The target was the ferredoxin CarAc from Planctomycetaceae.

Target sequence: MPRARLCAVDDVRPGTAGEFPVGDRLVALFRLAEPWEGREWFALDGLCPHAGGPLGAGALTGCVVTCPWHGWQFDVTDGTHTLTPQIRHQSFSVWVEEGDVWADLPDPD

Starting minibinder sequence: SKEEIKQLREELPKVVVKMLDHYLKLGGDPEENMRRFRIWLKRLKKMYKRKIEYYKELLKKENQ

Computed backbone of the complex, before any changes:
């Protein structure tokens, strides 16, 4: 699957997350309150790998999202679990063009 | 009906009921929310299939 539009930039406030359906995926999109290395937008697969909880509804503190179901925490910049870095959740490249947030989404497996 | 909904909630895994309720409580377009639920369910099935395959491999290693 090539590039896909997720939303308008104003659809997600700085320091929050959103959930956006694209094809056969739910994408968790995060907008940092403070950019990390000049980047403000990050995306993970929307289902927490623990039990499928909605990461796009999770609380975002800095670069860390907390799943609302069991409190698993992921660094949104690379998808790694903060306590068990061997657990790496799928992340996607995102960028802004003309007021819209876009992502590169690989074919679903 | 109310009884059909109650029976369905008792038959489905608790995690599925939890997400169905989550999407039903969202505001906005109900059809879009049900579309999100259907995508979520399809992805959840793939996740569980992967977990089951991993468990089967662990059992093979313990039986060697």
């Amino acid at each position: 699957m090539p590039r896909a539009r997720l939303c308008a930039v104003d659809d997600v406030r700085p320091g929050t997350a959103g959930e956006f359906p694209v094809g056969d995926r739910l994408v968790a999109l995060f907008r940092l309150a403070e950019p990390w290395e000049g980047r403000e937008w990050f995306a993970l697969d929307g289902l927490c790998p623990h039990a499928g909880g909605p990461l796009g509804a999770g609380a975002l503190t800095g670069c860390v999202v907390t799943c609302p179901w069991h409190g698993w925490q992921f660094d949104v910049t690379d998808g790694t679990h903060t306590l068990t870095p061997q657990i790496r959740h799928q992340s996607f490249s995102v960028w802004v063009e003309e007021g819209d947030v876009w992502a590169d989404l690989p074919d679903p497996d | 009906s109310k009884e059909e909904i109650k029976q369905l909630r008792e038959e489905l895994p608790k995690v599925v009921v939890k997400m169905l309720d989550h999407y039903l409580k969202l505001g906005g377009d109900p059809e879009e929310n049900m579309r999100r639920f259907r995508i979520w369910l399809k992805r959840l099935k793939k996740m569980y299939k992967r977990k089951i395959e991993y468990y089967k491999e662990l059992l093979k290693k313990e039986n060697q």

All structures and effects on binding described here came from structure prediction, so they are presumably sensible estimates, but none was measured.

The first design combined W40Y and K51M and came out behind the starting binder in the prediction. On the binder's second helix, Y40 kept the tryptophan's packing against target L26 and L47 and its hydrogen bond to the target's G52 backbone. M51, however, could not replace the lysine's hydrogen bond to the backbone of target P49, and only grazed target H50. That loss was a plausible cause, though the smaller ring at 40 may also have mattered.

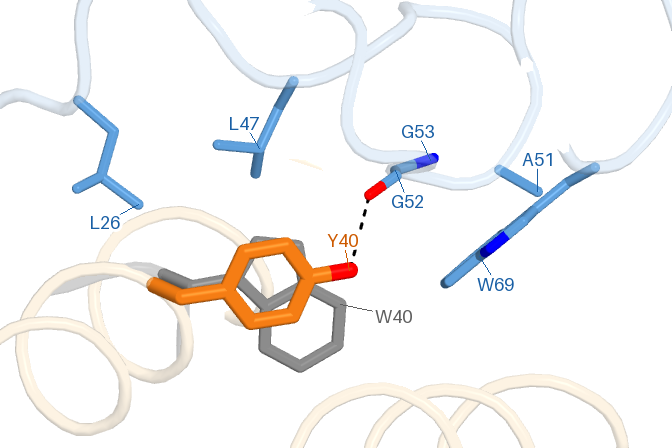
W40Y near target L26, L47, G52 and W69, with the old side chain gray, the new one orange and target residues blue. Only one of the repeated predictions is pictured each time, with dashes for its possible hydrogen bonds; a bond that most other predictions lack is treated as absent in the text.

With K18Y and W40M, predicted binding was greatly reduced. Binder K18, on the first helix, had rested on target W69, while W40 had supplied both a broad ring and a hydrogen bond donor, neither of which methionine offers. The model could not place this binder reliably, and the edits' effects could not be separated.

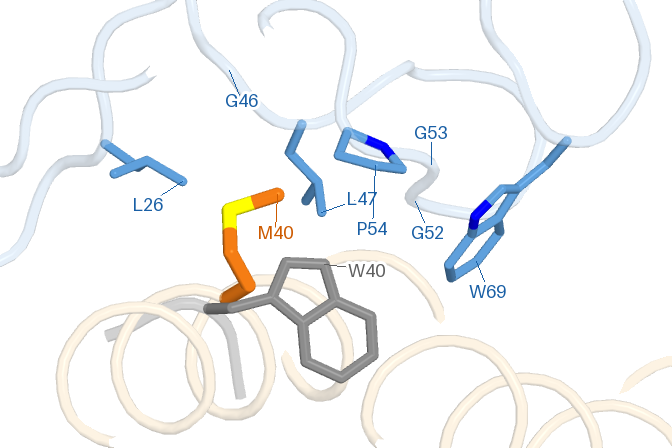
W40M with target L26, L47, G52 and W69.

M19A with K51H was predicted to be neutral, leaving the start as the incumbent. On the first helix, A19 still touched target W69 but no longer reached target P54, which binder H22 now contacted. H51 lost the lysine's hydrogen bond and only brushed target P49 and H50. Either both edits were tolerated or their effects cancelled.

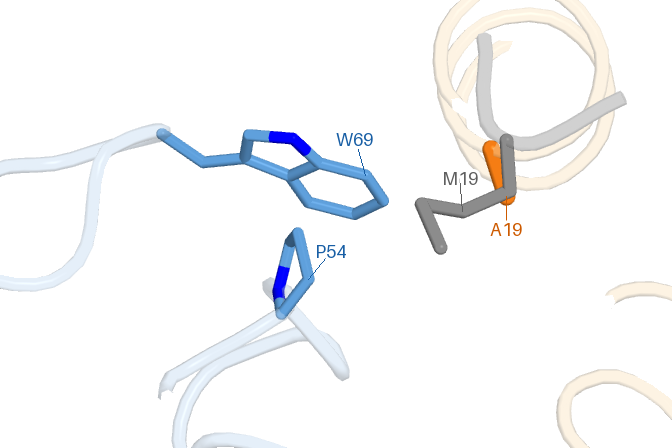
M19A beside target P54 and W69.

K18M and M34A left predicted binding essentially unchanged and were not kept. M18 lay against target W69 as the lysine had, suggesting that this contact relied on the hydrocarbon part of the side chain more than its charge. Binder position 34 made no lasting contact with the target in either form.

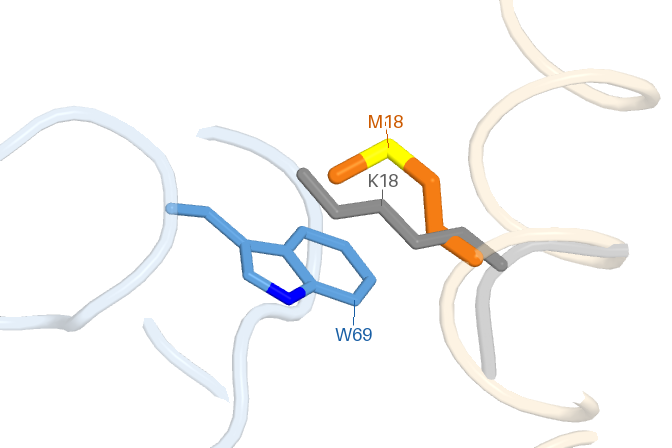
K18M next to target W69.

The pair V15A and E32Q was predicted to be deleterious. A15, on the first helix, still met target W69, though with less nonpolar surface to offer than valine. Binder E32 had only skimmed target P21, and Q32 made no consistent contact. The salt bridge from binder R36 to target E19 also disappeared, so thinner packing or that lost pairing could have been responsible.

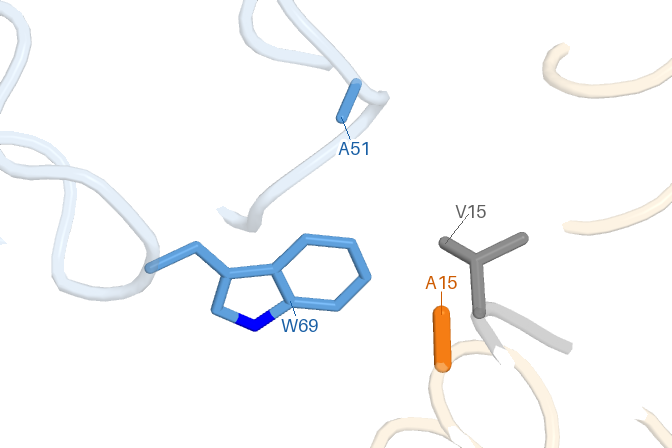
V15A with target A51 and W69.

K51F, on its own, fell far behind the incumbent in the prediction. Phenylalanine removed the amine that had bonded to the target's P49 backbone, and no dependable binding mode emerged. A bulky nonpolar ring was presumably a poor partner for the polar backbone of this loop.

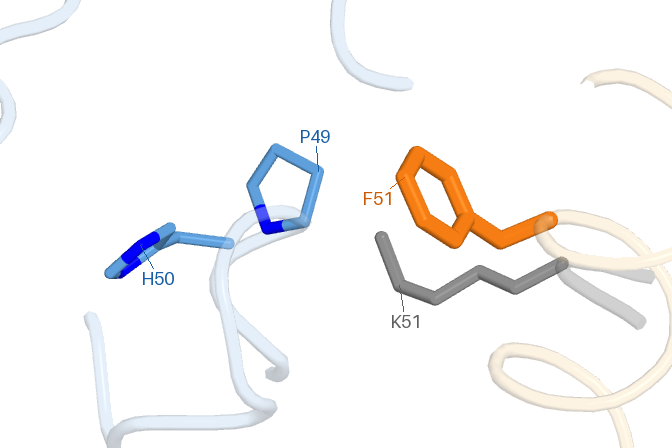
K51F beside target P49 and H50.

Predicted binding was reduced by R36F. On the second helix, the arginine had paired with target E19 while lying across target P21 and L26. Phenylalanine contacted E19 and P21 but gave up the salt bridge and L26. Binder H22 gained a hydrogen bond to target E19, which apparently did not make up for a long, flexible cation.

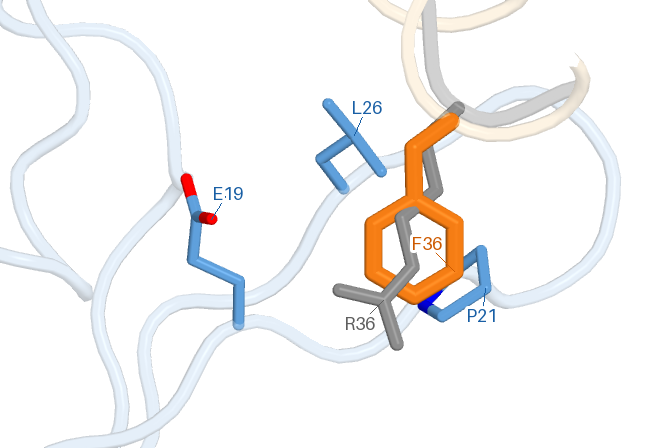
R36F among target E19, P21 and L26.

E4V with K14I came out ahead in the prediction and became the incumbent. Both positions lay on the first helix, and neither engaged the target consistently before or after. The contacts therefore did not explain the gain. Replacing charged residues with nonpolar ones may have affected the binder's own fold.

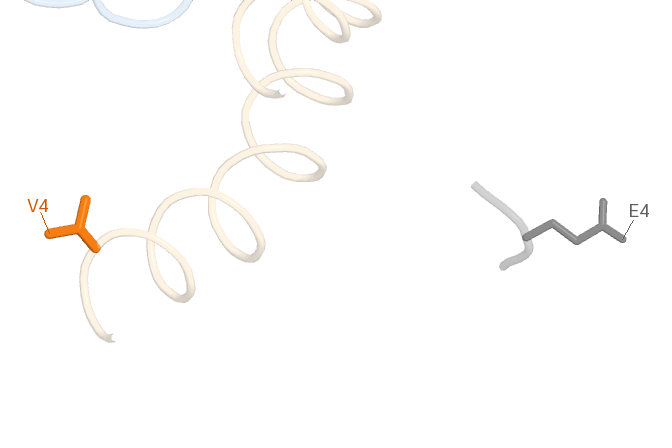
E4V, with the old binder superposed on the new pose and no target residue near enough to draw.

K18R and M47K were together predicted to be strongly deleterious. Binder K18 had leaned on target W69, and M47, on the second helix, had covered target P49 and A51. The new complex was too uncertain to read. Lysine for methionine was the more drastic change, bringing a charge to a nonpolar contact, but this design did not isolate it.

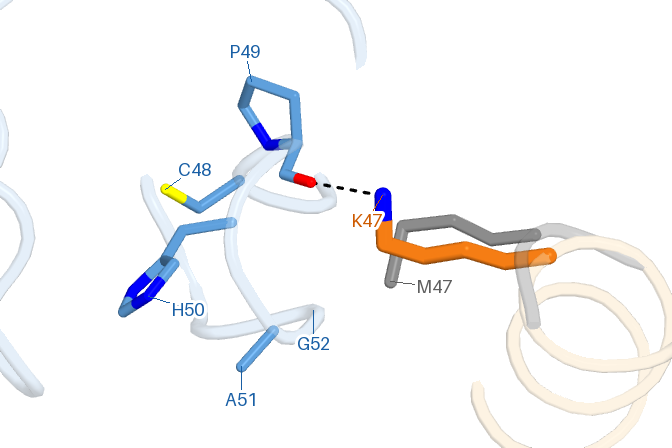
M47K by the target loop containing P49, H50 and A51.

M19A, this time alone, improved predicted binding and was carried forward. Alanine again kept the contact with target W69 and gave up target P54. A smaller side chain may have let the first helix settle more comfortably, although no new contact demonstrated this. The result hinted that K51H had earlier masked a benefit, but the background had changed since then.

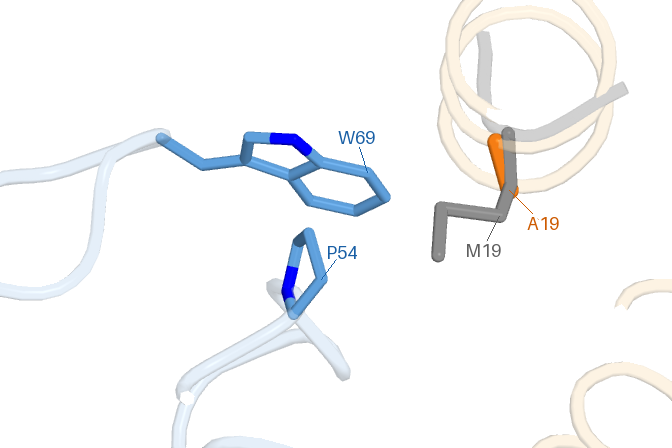
M19A with target P54 and W69.

K18M by itself was predicted to be neutral, so the incumbent stood. Methionine again took over the packing on target W69, and binder R50 picked up a contact with target D109. The charge at binder position 18 appeared dispensable.

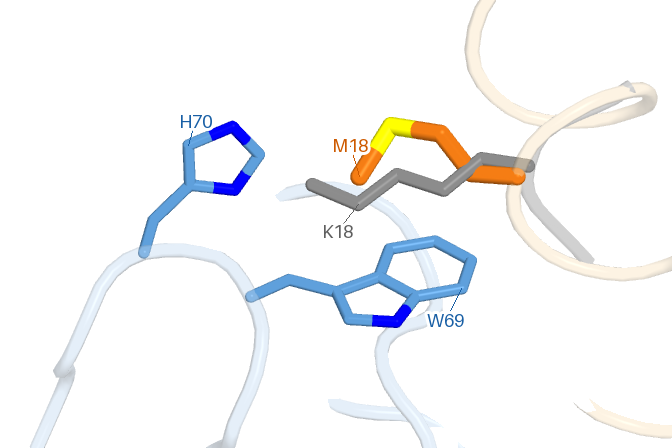
K18M near target W69 and H70.

Combining K18Q with K51L sharply reduced predicted binding. Q18 stayed against target W69, whereas L51 lost the hydrogen bonds that the incumbent's lysine made to the backbone of target P49 and H50. Position 51 was the likelier culprit, since every design with a purely nonpolar residue there had fallen behind, though K18Q could have contributed.

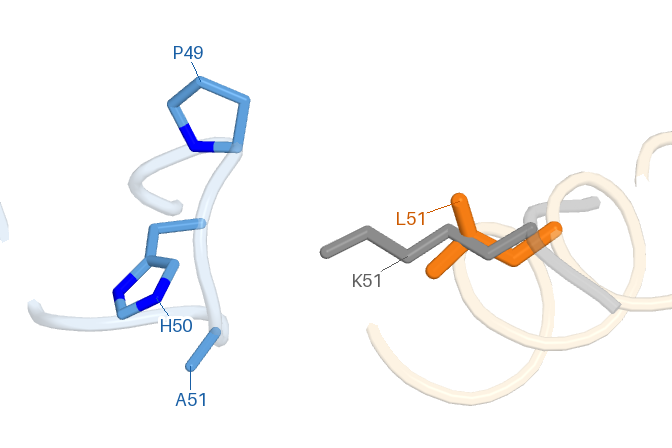
K51L with target P49, H50 and A51.

R35K and L44A, both on the second helix, were predicted to be beneficial and gave a new incumbent. K35 dropped the arginine's contact with target P21, and A44 hardly reached target L47, against which the leucine had packed. Binder R43 also left target P108, while Y48 gained a contact with target A51. Trimming bulk may have allowed the helix to seat differently, but neither edit could be credited individually.

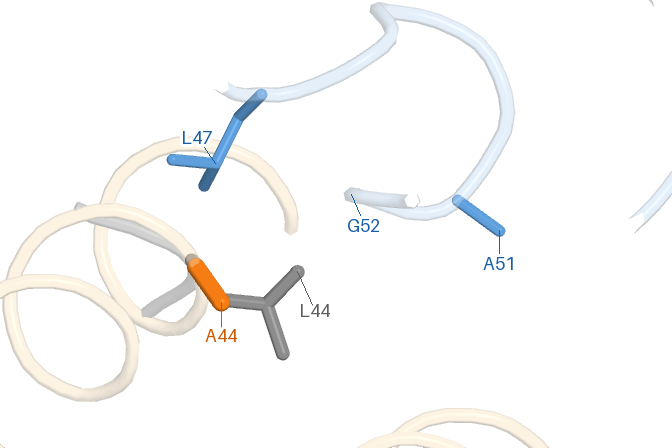
L44A near target L47, A51 and G52.

Predicted binding stayed about level with K18R and R50V, and neither was retained. R18 packed on target W69 much as lysine had. V50 abandoned the arginine's packing and backbone hydrogen bond at D109, the last residue of the target sequence, at little apparent cost. Arginine's tolerance at 18 also pointed toward M47K as the cause of the earlier collapse.

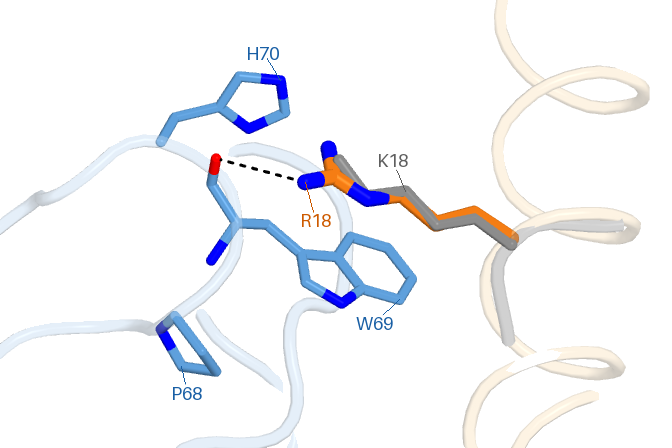
K18R beside target P68, W69 and H70.

The design with K46N and Y48W, both on the second helix, came out behind in the prediction. Binder K46 had packed against target D109 and bonded to its backbone, and the shorter asparagine did neither. W48 kept the tyrosine's contact with target A51. The lost reach at 46 was the visible change, although extra bulk at 48 could not be excluded.

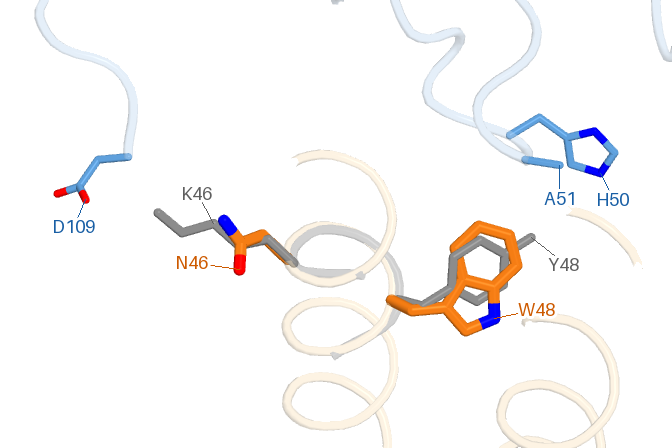
Y48W and K46N with target H50, A51 and D109.

M47H reduced predicted binding. Histidine kept touching target P49 and even bonded to its backbone, but lost the methionine's contact with target A51. Binder Y48 also left A51, and binder K51 lost its own bond to P49. The new hydrogen bond thus seemed a poor trade for flexible nonpolar packing, consistent with the result for the design containing M47K.

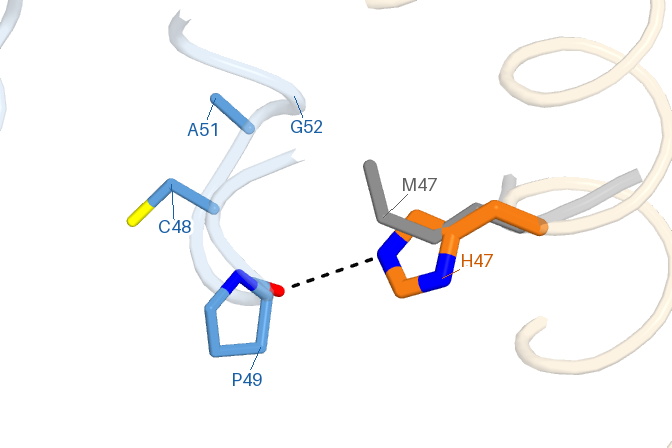
M47H with target C48, P49, A51 and G52.

The best design overall carried E4V, K14I, M19A, R35K and L44A. It came out far ahead of the start in the prediction, with a confidently modelled interface.

Final sequence: SKEVIKQLREELPIVVVKALDHYLKLGGDPEENMKRFRIWLKRAKKMYKRKIEYYKELLKKENQ

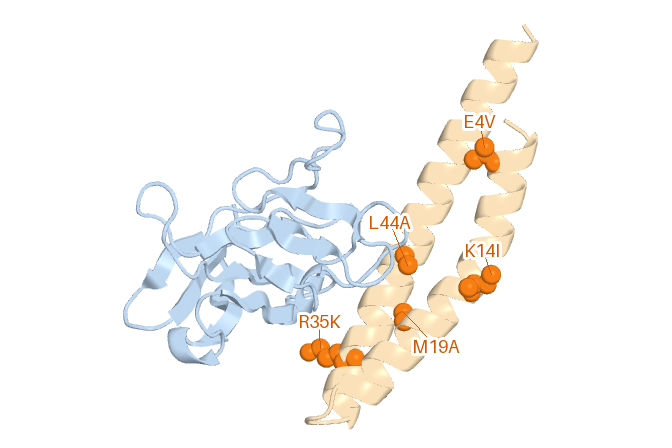
The final complex, with the target pale blue, the binder pale orange and side chains that differ from the start as orange spheres.

The predictions favored a binder whose second helix carried most of the interface. Tryptophan at 40 packed on target L26, L47 and W69 and bonded to the G52 backbone, and both designs replacing it fell behind, though each included another edit. Position 47 favored flexible, nonpolar methionine over target P49 and A51, and 51 favored lysine, which could donate hydrogen bonds to the target's P49 and H50 backbone. Arginine was preferred to phenylalanine at 36, even though the final model showed only its packing on target P21 and L26, without the salt bridge. Lysine at 46, reaching target D109, and tyrosine at 48, on target A51, were best left as a pair.

On the first helix, V15, A19 and a long side chain at 18, charged or not, met target W69, while H22 covered target P54. Other binder contacts were never edited, so their importance was untested: I39 against target D24, R25 and L26, Y23 bonded to target E19, and the salt bridges from K42 to target D24 and R43 to target D45.

The predictions argued against nonpolar residues at 51, polar or charged ones at 47, and an aromatic ring at 36. The gains came from a smaller side chain at 19, the joint trimming of 35 and 44, and a pair of edits away from the interface, all of which left the central contacts in place.